Scientist: The target is the cyclin-dependent kinases regulatory subunit: MPTTTMQRLIAYSDKYEDDHFEYRHVVLPTELVKQVPRLHLMTETEWRNLGVQQSPGWVHYMIHNPEPHILLFRRTKP

The starting antibody Fv is: VH: QVQLVQSGAEVKKPGASVKVSCKAFGYTYTIYFAHWVRQAPGQGLEWVGWIMFPDGPTNYAQKFQGRVTMTRDTSISTAYMELSRLRSDDTAVYYCARSDVISPKDIIWGQGTMVTVSS VL: DIQMTQSPSSVSASVGDRVTIACRASESISNKLNWYQQRPGKAPQLLIYAASNLASGVPSRFSGSGSGTDFTLTINSLQPEDFATYYCQQYRKGKYTFGGGTKLEIK

Colleague: All structures and binding outcomes here are computed predictions, not measurements.

Scientist: Numbering sequentially along each chain, heavy (HC) and light (LC), the first trial is HC M52→W + I102→L. M52 rests against target Y16 and H25, and I102 against V27. What's the verdict?

Colleague: Detrimental, by prediction, so the starting design remains our reference, the best so far. No reliable pose emerges. Tryptophan may be too bulky, but the mutations' effects can't be separated.

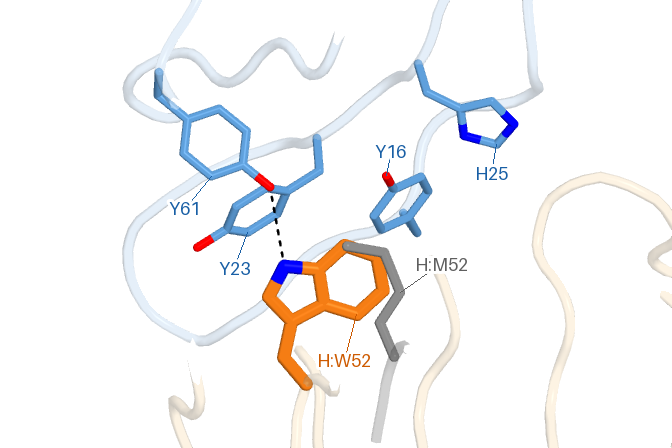
HC M52→W is shown with target Y16, Y23, H25 and Y61, with the old side chain gray, the new one orange and target residues blue. These views use one predicted model apiece and draw its polar contacts as dashes; the text counts only contacts that most of the models share.

Scientist: LC K93 only grazes target E17. Is LC K93→G an upgrade?

Colleague: No, more of a predicted sidegrade, and the reference stays. Glycine makes no lasting contact, while HC T30 settles against target E67. The lysine probably contributes little.

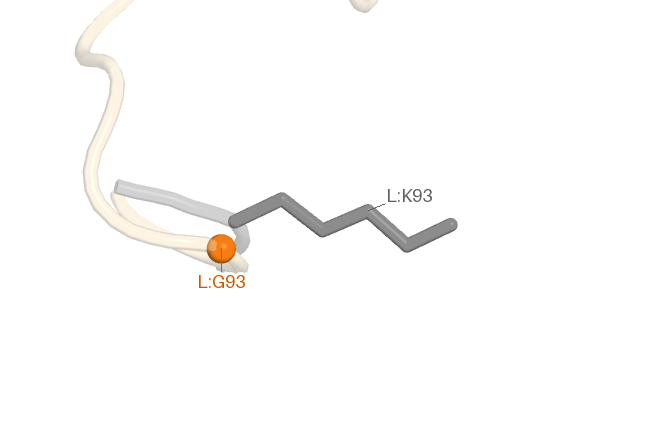
LC K93→G is shown with the old binder laid onto the new pose.

Scientist: HC V101, in CDR-H3, touches target H25. Would HC V101→I make a stronger or weaker binder?

Colleague: Stronger, as modelled, and it becomes the reference. Isoleucine also touches H25, so the contacts alone don't explain the gain. Its extra carbon may fill the space better.

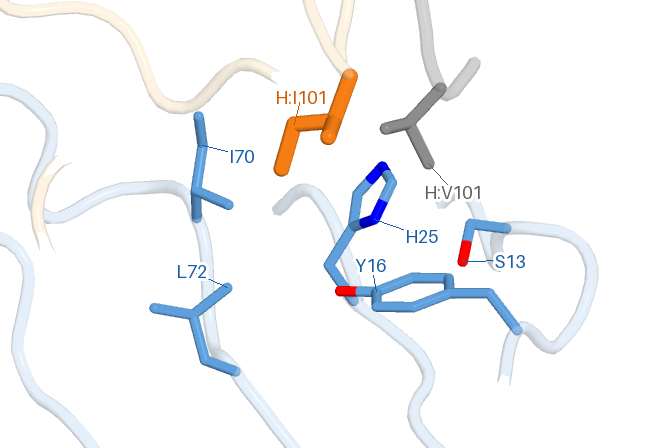
HC V101→I is shown with target S13, Y16, H25, I70 and L72.

Scientist: HC I31 meets target H64, I70 and L72, while HC P57 meets D18 and Y23. Which better describes HC I31→F + P57→V, stronger or weaker than the reference?

Colleague: Weaker, by prediction, so it's dropped. Both positions keep their partners, and F31 adds target H25. HC Y29 and T30 gain contacts, but HC I102 loses target I70. The larger ring may disturb the neighbouring fit, though it isn't tested alone.

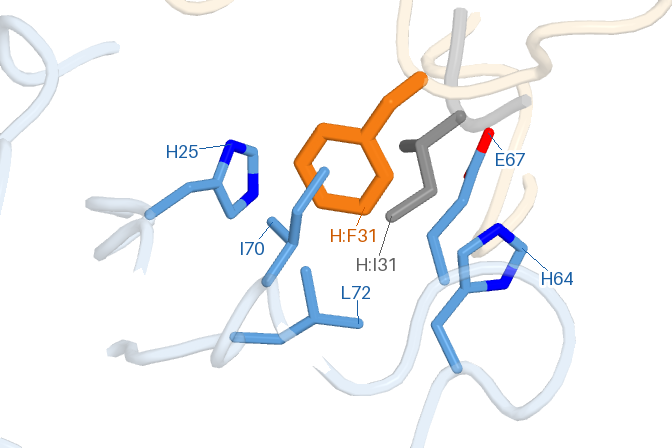
HC I31→F is shown with target H25, H64, E67, I70 and L72.

Scientist: Next is HC P54→S + P57→V + P104→K + I107→V. P54 leans on target H64 and P57 on D18 and Y23, while the others have no stable contact. Would this variant lose grip?

Colleague: No, its predicted grip tightens, making it the reference. S54 hydrogen-bonds to target H25 and, through its backbone, to H64. K104 forms a salt bridge with target D14, V57 keeps proline's partners, and V107 stays unengaged. The pose shifts: HC T30 gains hydrogen bonds to target H64 and E67, HC I31 leaves H64 and L72, and HC I101 leaves H25. The new polar pairings plausibly help, but no single mutation can take the credit.

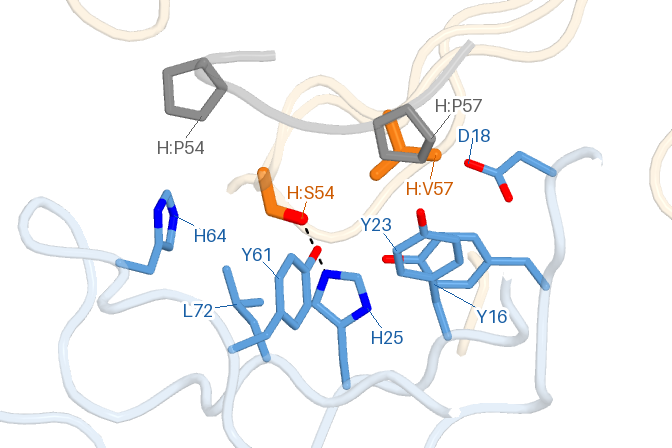
HC P54→S + P57→V is shown with target Y16, D18, Y23, H25 and H64.

Scientist: HC W50 touches target Y16 and E17, and HC M52 touches Y16 and H25. HC I101 lies along target S13, D14 and Y16, and HC K104 pairs with D14. Is binding up, down or flat after HC W50→K + M52→Y + I101→K + K104→R?

Colleague: Far down in the prediction, with no dependable pose, so the reference holds. Putting lysines in place of hydrophobic residues around target Y16 may be costly, although the other mutations could contribute.

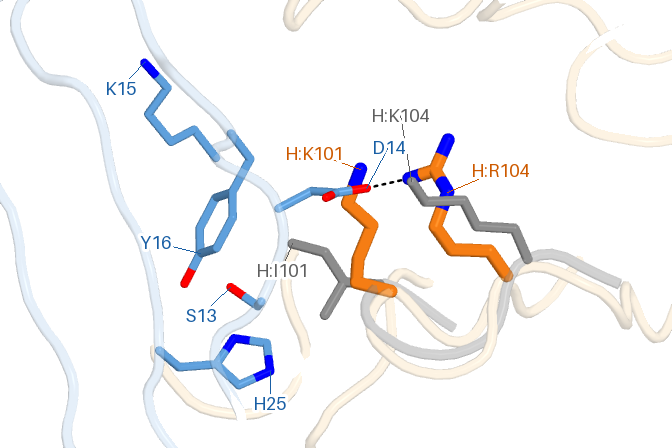
HC I101→K + K104→R is shown with target S13, D14, K15, Y16 and H25.

Scientist: HC F33 contacts target Y16, and HC I102 now contacts S13. Your verdict on HC F33→L + I102→M?

Colleague: Beneficial, as computed, and both carry forward. L33 has no steady partner, but M102 stretches across target A11, Y12, S13 and V27. HC I101 trades packing against target D14 for a hydrogen bond between their backbones. HC T30 loses its backbone bond to target E67, and HC S54 its packing against H64. Methionine's flexible reach may suit this patch, though its effect isn't isolated.

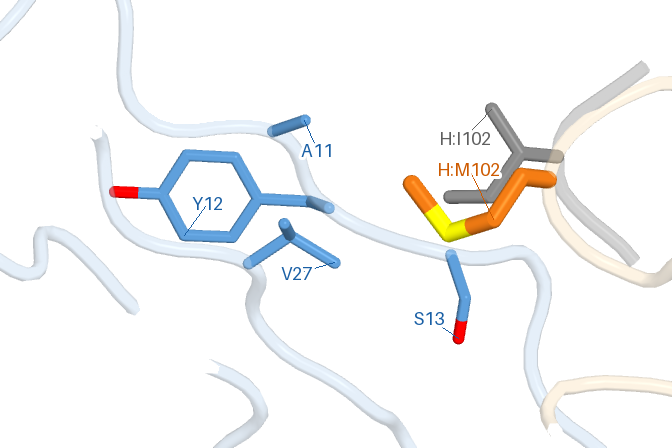
HC I102→M is shown with target A11, Y12, S13 and V27.

Scientist: LC K93 still brushes target E17. Is LC K93→G an upgrade on this reference?

Colleague: No, another predicted sidegrade, and it isn't kept. Glycine also just brushes E17, suggesting a peripheral position.

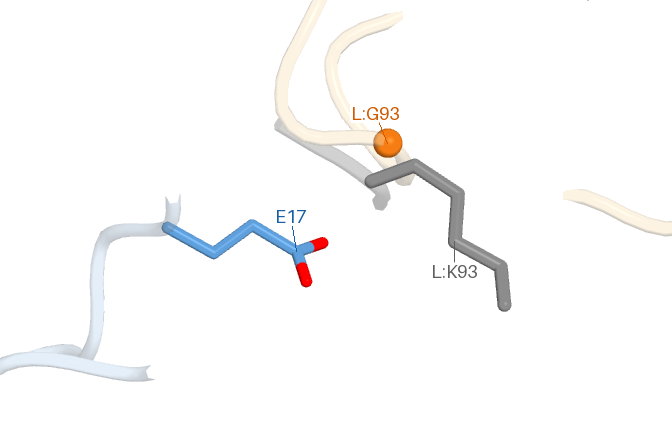
LC K93→G is shown with target E17.

Scientist: HC S54 hydrogen-bonds to target H25. HC I101 touches target S13 and Y16 and bonds to the D14 backbone. Would you call HC S54→G + I101→V stronger or weaker?

Colleague: Much weaker, by prediction, so the reference stands. G54 only skims target M62 and H64, while V101 touches Y16 and H25 without the D14 bond. HC D55 loses its hydrogen bond to target Y16, although HC T30 regains its backbone bond to E67. Trimming both side chains probably unsettles the hydrogen-bond network.

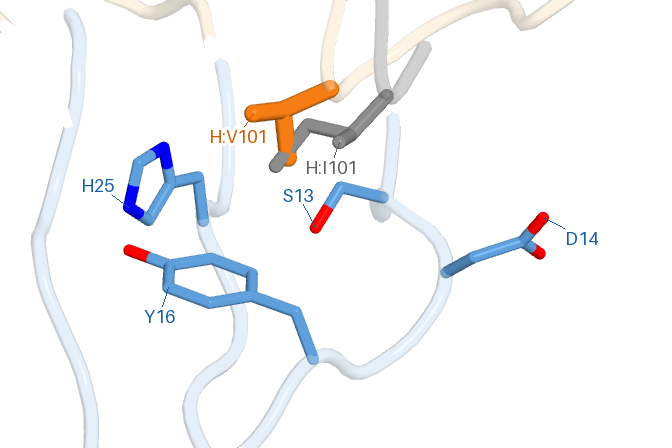
HC I101→V is shown with target S13, D14, Y16 and H25.

Scientist: HC T28, in CDR-H1, has no regular target contact. Is HC T28→S better described as stronger or weaker?

Colleague: Neither; it's expected to bind equivalently and isn't adopted. Serine is just as unengaged, so the lost methyl group probably matters little.

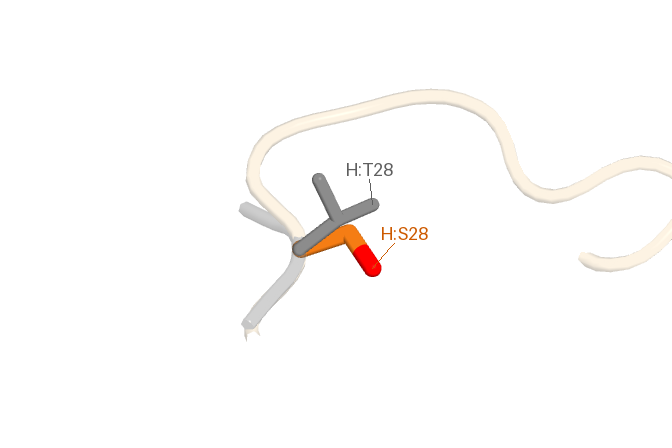
HC T28→S is shown in close-up.

Scientist: HC S54→N replaces the serine that bonds to target H25. Would it lose grip?

Colleague: Yes, its modelled grip loosens, and serine stays. Asparagine keeps the H25 bond and presses against target H64, but HC T30 loses its H64 hydrogen bond and HC D55 loses target M62. The larger amide may crowd its neighbours.

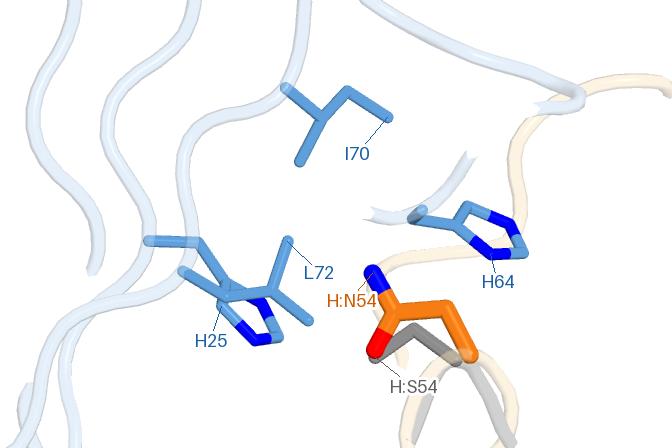
HC S54→N is shown with target H25, H64, I70 and L72.

Scientist: Consider HC I31→N + V57→E + M102→I + K104→R. I31 touches target H25 and I70, and V57 touches Y16, D18 and Y23. M102 covers target A11 through S13 and V27, while K104 pairs with D14. Up, down or flat?

Colleague: Predicted binding is sharply down, so none is kept. There is no trustworthy pose to interpret. Glutamate might repel target D18, and asparagine might sacrifice hydrophobic packing, but neither is tested separately.

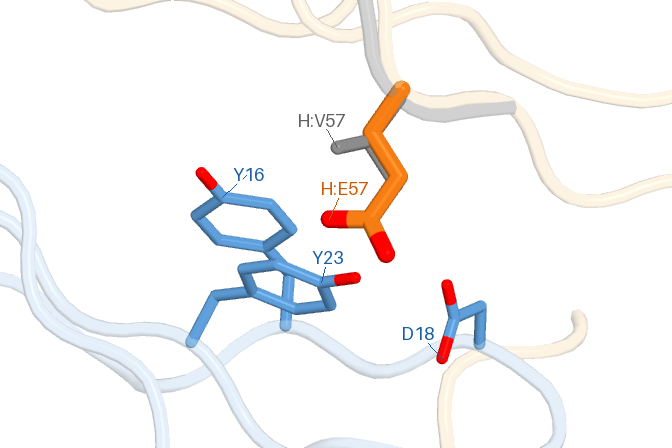
HC V57→E is laid onto the earlier design's pose beside target Y16, D18 and Y23.

Scientist: HC M102→D changes only the methionine covering target A11 through S13 and V27. Verdict?

Colleague: Detrimental, in the prediction, so methionine stays. Aspartate hydrogen-bonds to the target D14 backbone but sits near that residue's negative charge. HC I101 loses its D14 bond, while HC S54 gains packing against target H25 and H64. Repulsion and the lost methionine contacts probably outweigh the gains.

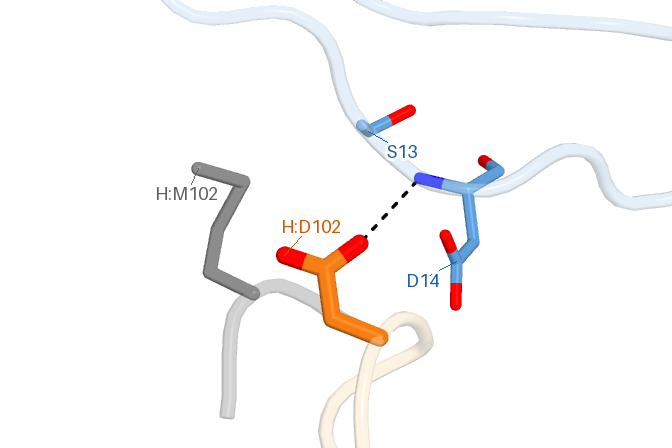
HC M102→D is shown with target S13 and D14, with the old binder laid onto the new pose.

Scientist: Take HC I31→N + S54→H + M102→K + K104→H. I31 sits against target H25 and I70, S54 bonds to H25, M102 spans that same patch, and K104 bridges to D14. Is this an upgrade?

Colleague: No, a large predicted downgrade, leaving the reference unchanged. The pose is too uncertain to assign contacts. Histidine is bulkier than serine and, being mostly neutral, a poor substitute for lysine in a salt bridge. Lost hydrophobic packing could also contribute.

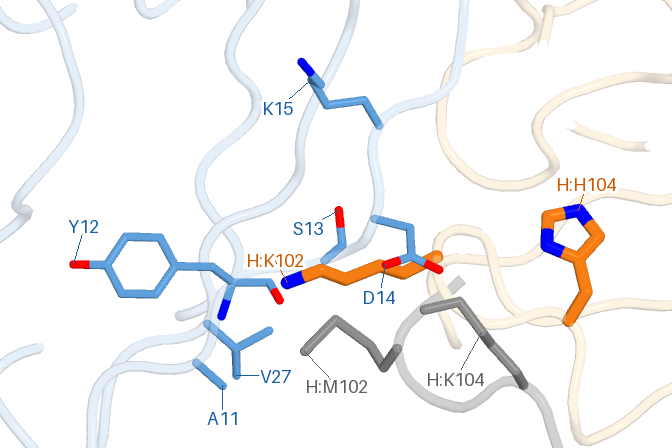
HC M102→K + K104→H is laid onto the earlier design's pose beside target A11 through K15 and V27.

Scientist: LC R92 makes glancing contact with target E17. Would LC R92→A be stronger or weaker?

Colleague: Neither; predicted binding is comparable, and the reference stays. Alanine also grazes E17, so the arginine's charge seems dispensable.

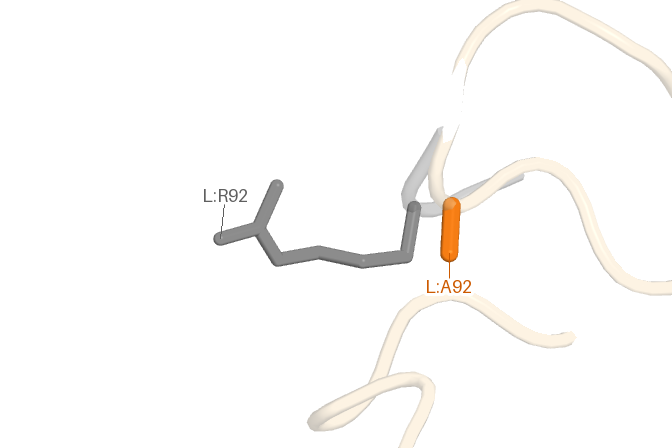
LC R92→A is shown in close-up.

Scientist: Which design is best overall?

Colleague: The one carrying HC F33→L + P54→S + P57→V + V101→I + I102→M + P104→K + I107→V. It is predicted to bind far better than the start, with a confidently modelled interface: VH: QVQLVQSGAEVKKPGASVKVSCKAFGYTYTIYLAHWVRQAPGQGLEWVGWIMFSDGVTNYAQKFQGRVTMTRDTSISTAYMELSRLRSDDTAVYYCARSDIMSKKDVIWGQGTMVTVSS VL: DIQMTQSPSSVSASVGDRVTIACRASESISNKLNWYQQRPGKAPQLLIYAASNLASGVPSRFSGSGSGTDFTLTINSLQPEDFATYYCQQYRKGKYTFGGGTKLEIK

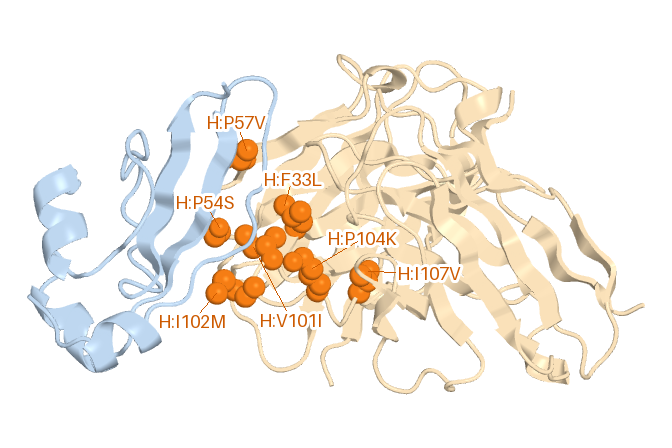
The final complex shows the target in pale blue and the binder in pale orange, with side chains that differ from the start as orange spheres.

Scientist: So what does this target want from a binder?

Colleague: The predictions favor hydrophobic side chains around target Y16, supplied by HC W50, M52, V57 and I101, with isoleucine preferred over valine at 101. HC I31 covers target H25 and I70, and the long, uncharged HC M102 reaches A11 through S13 and V27.

They also favor well-placed polar partners. The small HC S54 bonds to target H25, HC T30 to H64 and E67, and HC D55 to Y16 and Y61, while HC N59 and LC G94 bond to E17. Lysines at HC 104 and LC 95 complement target D14 and D19.

Avoid aspartate at HC 102 and asparagine at HC 54. Combined mutations also argue, less conclusively, against aromatic rings at HC 31 or 52, glycine at HC 54, and charges among the hydrophobic residues around target Y16. The substitutions tried at HC 28, LC 92 and LC 93 make little predicted difference.